The target is a kininogen-type cystatin domain of human kininogen-1: CNDKDLFKAVDAALKKYNSQNQSNNQFVLYRITEATKTVGSDTFYSFKYEIKEGDCPVQSGKTWQDCEYKDAAKAATGECTATVGKRSSTKFSVATQTCQITPAE

The starting binder is a nanobody, numbered sequentially along its chain: QVQLQESGGGLVQPGGSLRLSCAASGFTSIFATMSWVRQAPGEGREWVSAIKDISDKTYYADSVKGRFTIARDNVKNTLYLLMDSLKSDDTAVYYCARRPHLEPYSMDFDIWGQGTQVTVSS

A model of the two together, with the target as the first chain:
Amino acid sequence: CNDKDLFKAVDAALKKYNSQNQSNNQFVLYRITEATKTVGSDTFYSFKYEIKEGDCPVQSGKTWQDCEYKDAAKAATGECTATVGKRSSTKFSVATQTCQITPAE
Amino acid sequence: QVQLQESGGGLVQPGGSLRLSCAASGFTSIFATMSWVRQAPGEGREWVSAIKDISDKTYYADSVKGRFTIARDNVKNTLYLLMDSLKSDDTAVYYCARRPHLEPYSMDFDIWGQGTQVTVSS
């Protein structure tokens, strides 16, 4: 897998999730557990990933990359899958995204 | 099959400086966190520093803040630890290690180097 393109796909998925989620804080990538690339007339990236609640409010103007994780006892976590289409070297479009969130204890 | 190999350790006087290197071979992912961990004689392993590959953000244990600098050369696939103002308490075997996730403070490393000895002695 091309890590640069995978990163852009993951970035698109996280930015979309954070723009639509109901949490006060942005979620931050924790790890990628699976990733595949499908090449045809279009290129798609499908991946499983884990996210954790960060310390940046959703309206902070920061992107998830600039946020630190909240304390583990206070951070919500998520397990997600996404499929993202590559439209150009710089444009990636989220086709599907599903996350299951576990609230902080 | 990532392999990590440290180098640059040695004997240095208090107040001196050393640069440790950690060469990575095989595939490494930018979705990982690279770290330095040390183990003094007769003690457990102590986390020292970490860097997130995706953002180059750096993290340090309080005991080394202001004295140590972690850096990464993405072209050479090499991790560095610049150690200044060394103290006798810094004497340890220094390990380079990888976590397959982006949390910088955890000790759940999946790949370790062999270690390099740093001795600070007058």

Every structure and outcome here is computed, and none has been confirmed by experiment.

With p.Tyr59Lys, p.His101Tyr and p.Pro104Lys in place, the first candidate is predicted to fall far below the starting design, our initial template. In the template, binder Tyr59 hydrogen-bonds to target Glu68, His101 bonds to target Tyr30 and rests against Arg31, and Pro104 lies against target Tyr69. The mutant cannot be placed reliably on the target, and no single mutation can be blamed.

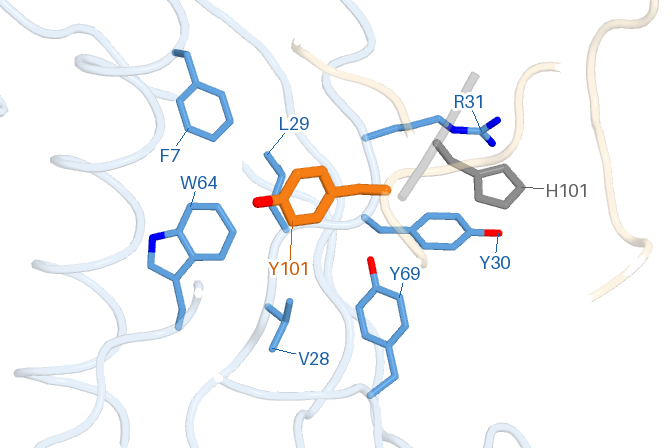
The p.His101Tyr site, with the old side chain gray, the new one orange, and target residues including Tyr30, Arg31 and Tyr69 blue. Only one of the repeated predictions is pictured each time, with dashes for its possible hydrogen bonds; the text follows the consensus of the predictions, so the two can differ.

The CDR3 mutation p.Asp108Leu is evaluated for its effect on binding, and the prediction is strongly unfavorable. Binder Asp108 only grazes target Tyr30, yet leucine leaves no trustworthy complex. So marginal a contact does not explain the loss; perhaps the aspartate helps shape the loop.

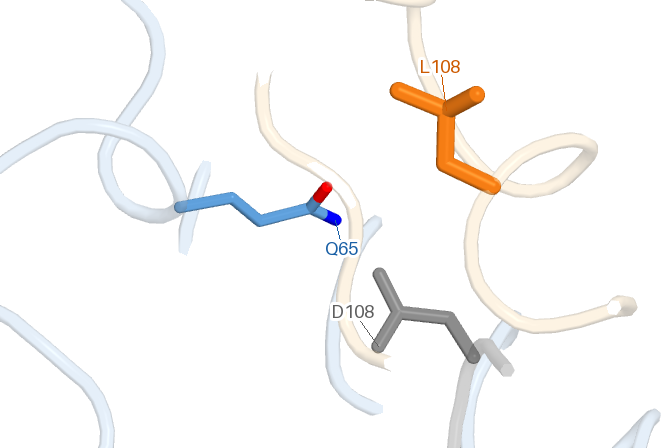
The p.Asp108Leu site with target Gln65, the template superposed on the new pose.

The p.Pro100Gly, p.Leu102Pro and p.Glu103Arg variant is expected to bind far more weakly than the template. Binder Pro100 brushes target Arg31, and Glu103 meets target Tyr30, Tyr69 and Lys52. Between them, Leu102 nestles against target Leu29 and Tyr30, with a backbone-to-backbone hydrogen bond to the latter. Proline lacks an amide hydrogen and could disrupt that pairing, but the mutant's placement is too uncertain to tell.

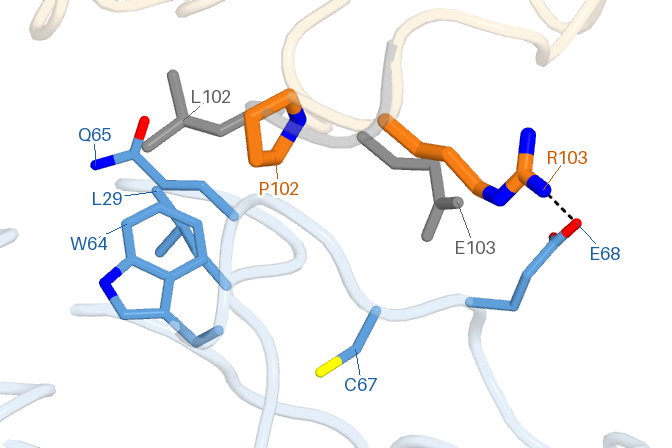
The p.Leu102Pro and p.Glu103Arg sites with target Leu29, Trp64 and Glu68, the template overlaid on the new pose.

With p.Lys52Met in CDR2, the binder underperforms the template in the prediction. The binder's Lys52 skims target Cys67, Glu68 and Tyr69, whereas methionine finds no lasting partner. Binder Ile30 gains contacts near the target's N-terminus, but Tyr59 loses target Glu68 and Leu102 loses its packing against target Tyr30. A positive charge near Glu68 may help seat this side of the interface.

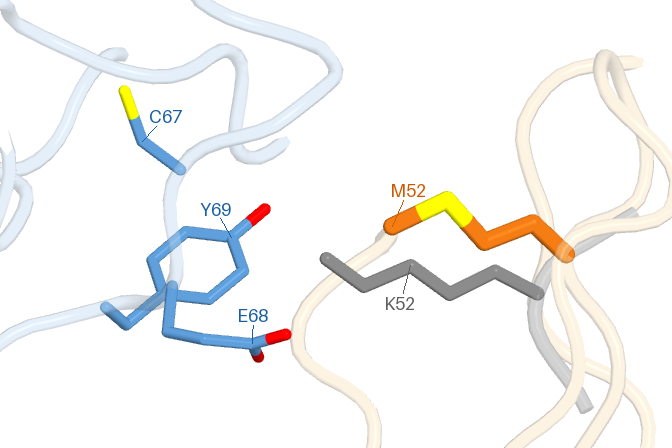
The p.Lys52Met site with target Cys67, Glu68 and Tyr69.

For p.Pro100Ala, the computed effect on binding is neutral. Alanine brushes target Arg31 much as proline does. Binder Ser29 gains a hydrogen bond to target Asp3, and binder Lys52 a salt bridge to Glu68, while Ile30 leaves Asp3 and CDR3 loosens its hold on target Tyr30. These shifts may cancel, and the template stays.

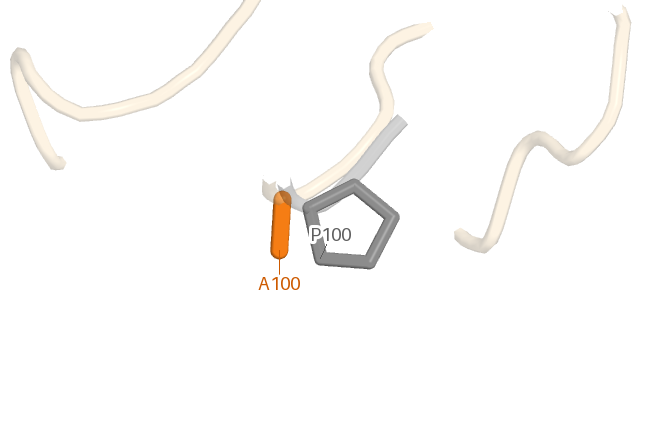
The p.Pro100Ala site, with no target residue near enough to draw.

The p.Lys52His, p.Lys57Gly and p.Tyr59Asn variant is predicted to bind much more weakly than the template. All three original CDR2 side chains face target Glu68: Lys52 lightly, Lys57 through a salt bridge and Tyr59 through a hydrogen bond. Lys57 also bonds to the backbone of target Asp66. No credible complex emerges, plausibly because this acidic patch loses its partners together.

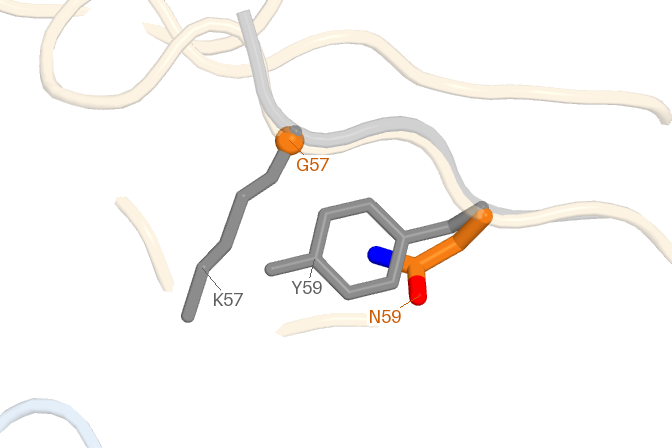
The p.Lys57Gly and p.Tyr59Asn sites, with the template superposed on the new pose and no target residue in range.

With p.Ser55Asn and p.His101Asn in place, the binder is predicted to outperform the template. In CDR2, Ser55 has no stable contact, while the longer asparagine reaches the backbone of target Gln65 with a hydrogen bond. In CDR3, Asn101 preserves histidine's bond to target Tyr30 and its packing against Tyr30 and Arg31, although binder Glu103 slips off Tyr30. The added bond is a tempting explanation, but neither mutation is tried alone. This candidate becomes the template.

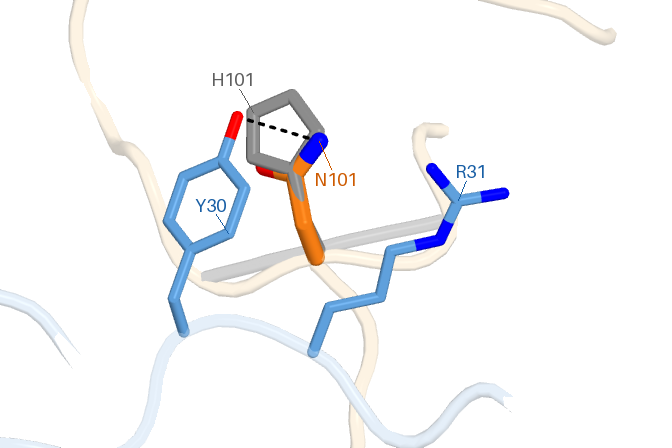
The p.His101Asn site with target Tyr30 and Arg31.

When p.Glu103Arg is evaluated alone, the predicted effect is neutral. Arginine keeps the contact with target Tyr69 and adds Tyr30, but brings its positive charge close to the target's Lys52. Binder Ser29 gains a bond to target Asp3, while Asn101 leaves target Arg31. Extra packing may offset the repulsion, and the mutation is not kept.

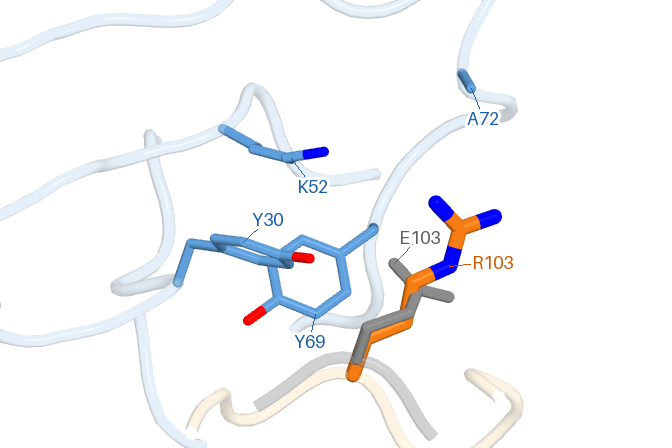
The p.Glu103Arg site with target Tyr30, Lys52, Tyr69 and Ala72.

The p.Arg99Lys, p.Pro100Ser and p.Glu103Asp variant is expected to bind more strongly than the template. Binder position 99 has no persistent target contact before or after, and Ser100 adds only a light touch on target Tyr30 to that on Arg31. Asp103 lies against both target Tyr30 and Tyr69, where glutamate meets only Tyr69. The shorter acid may fit better, or the loop may settle differently as a whole. All three mutations enter the template.

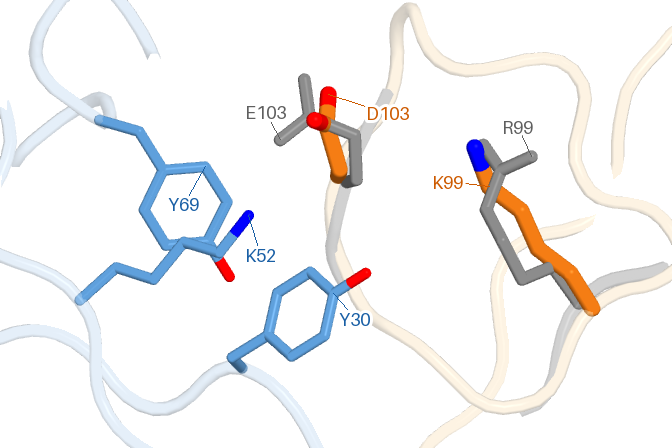
The p.Glu103Asp and p.Arg99Lys sites with target Tyr30, Lys52 and Tyr69.

With p.Thr28Asn, p.Tyr59Asn and p.Asp103Met, the modelled binder falls far short of the template. At stake are the backbone bond from binder Thr28 to target Asn2, the hold of Tyr59 on target Glu68, and the packing of Asp103 against the two target tyrosines. The new contacts cannot be read reliably. Every candidate replacing Tyr59 so far fares badly, which suggests it matters, though it never changes alone.

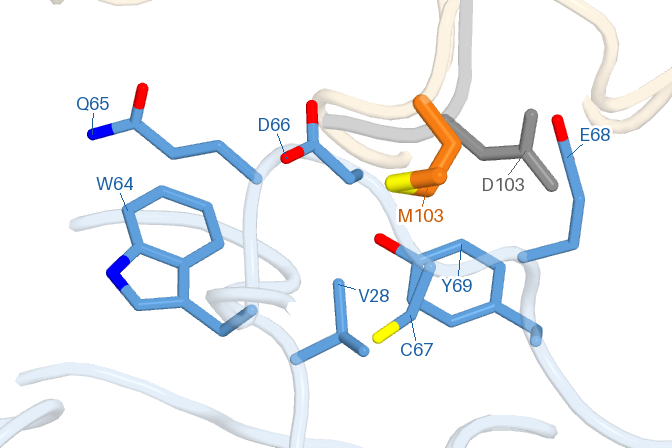
The p.Asp103Met site with target Trp64 through Tyr69, the template overlaid on the new pose.

The pair p.Thr28Ile and p.Asn101Asp is assessed for binding, and the computed verdict is neutral. Ile28 loses the backbone bond to target Asn2, and Asp101 stays against target Tyr30 and Arg31 but drops the hydrogen bond to Tyr30. In apparent compensation, binder Phe27 and Ile30 gain contacts with target Asp3, and Lys57 bonds to the backbone of target Asp66. The template is unchanged.

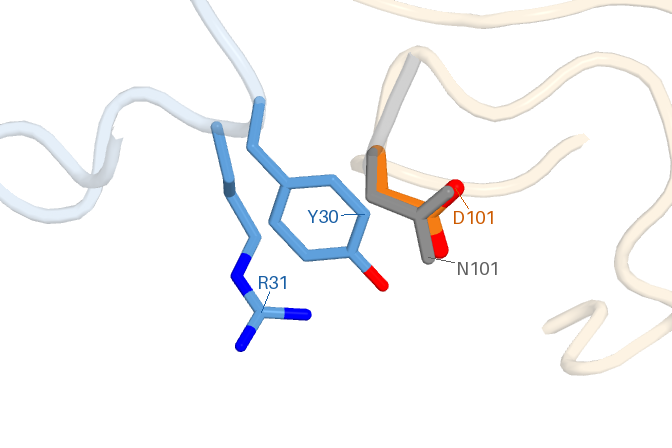
The p.Asn101Asp site with target Tyr30 and Arg31.

The p.Ser100Glu and p.Leu102Glu variant is predicted to show far weaker binding than the template. Binder Ser100 is peripheral, but Leu102 covers target Leu29 and Tyr30, and burying a carboxylate on that largely nonpolar surface should be costly. This remains an inference, since two residues change and the mutant has no dependable binding mode.

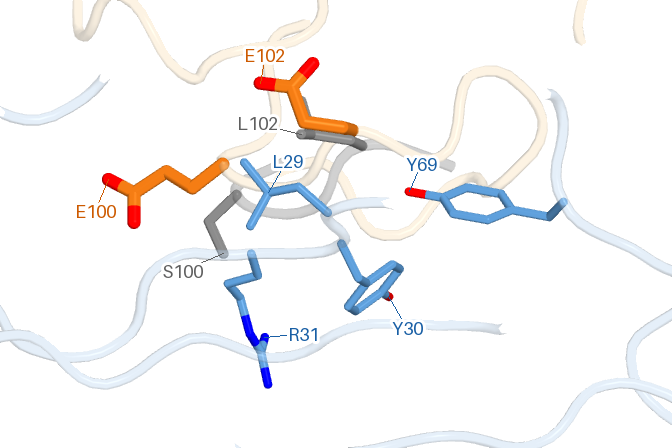
The p.Leu102Glu and p.Ser100Glu sites with target Leu29, Tyr30, Arg31 and Tyr69.

With p.Ser100Gln in place, the binder is predicted to match the template. Serine skims target Tyr30 and Arg31, and glutamine only Arg31. Binder Leu102 trades its packing against Tyr30 for a backbone hydrogen bond to target Tyr69. The longer side chain seems to find nothing useful, so serine stays.

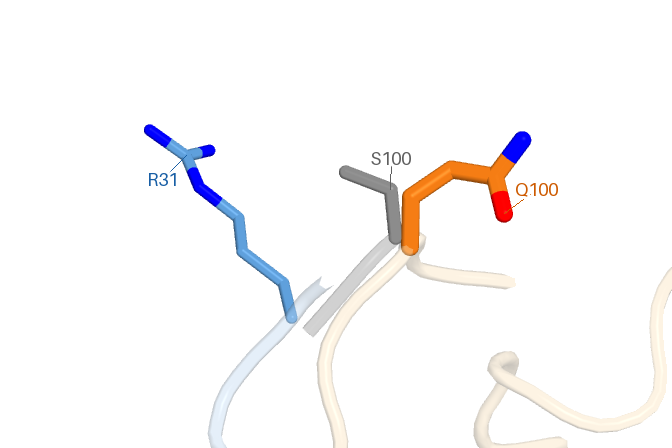
The p.Ser100Gln site with target Arg31.

For p.Ser100Ala, the computed call on binding is neutral. Alanine too keeps only the glancing contact with target Arg31, binder Leu102 makes the same trade, and Ile30 adds a backbone bond to target Asp3. The serine hydroxyl appears dispensable, although the template retains it.

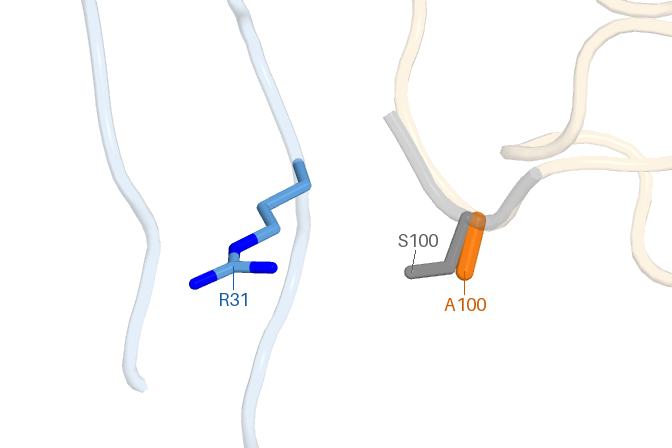
The p.Ser100Ala site with target Arg31.

The p.Thr28Ile variant is expected to bind slightly more strongly than the template. This CDR1 position gives up its backbone bond to target Asn2 and gains no stable contact, but neighboring Phe27 now settles against target Asp3, so the benefit is probably indirect. Because the same mutation is neutral alongside p.Asn101Asp, that aspartate likely carries a small cost. Ile28 is kept.

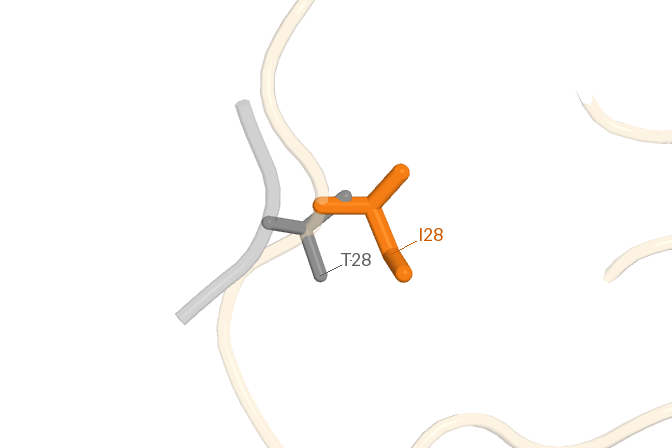
The p.Thr28Ile site, with no target residue near enough to draw.

The best design overall carries p.Thr28Ile, p.Ser55Asn, p.Arg99Lys, p.Pro100Ser, p.His101Asn and p.Glu103Asp. It is predicted to be far better than the start, with moderate confidence in the modelled interface.

Its sequence is: QVQLQESGGGLVQPGGSLRLSCAASGFISIFATMSWVRQAPGEGREWVSAIKDINDKTYYADSVKGRFTIARDNVKNTLYLLMDSLKSDDTAVYYCARKSNLDPYSMDFDIWGQGTQVTVSS

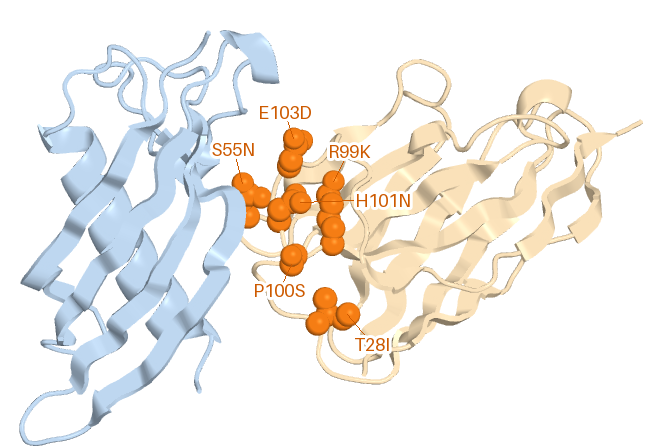
The whole final complex, with the target pale blue, the binder pale orange and the mutated side chains as orange spheres.

The predictions favor a binder that combines hydrophobic packing with well-placed polar partners. Binder Ile30, Phe31 and Ile54 cover the nonpolar patch around target Phe7, with Phe27 against Asp3, though no mutation tests these positions. In CDR3, the favored arrangement has leucine at 102 against target Leu29 and Tyr30, a neutral hydrogen-bonding residue such as asparagine at 101, and Asp103 and Pro104 against target Tyr69. Position 103 need not be acidic, since arginine matches glutamate there.

In CDR2, the predictions favor lysines at 52 and 57 and tyrosine at 59 facing target Glu68, with Asn55 reaching the backbone of target Gln65. At the margins, binder position 100 accepts serine, alanine or glutamine, and isoleucine has a slight edge over threonine at 28. The predictions argue directly against methionine at binder position 52 and leucine at 108, even though the original residues hardly meet the target. With less certainty, because the mutations come in groups, they also argue against proline or glutamate at 102 and against stripping target Glu68 of its partners.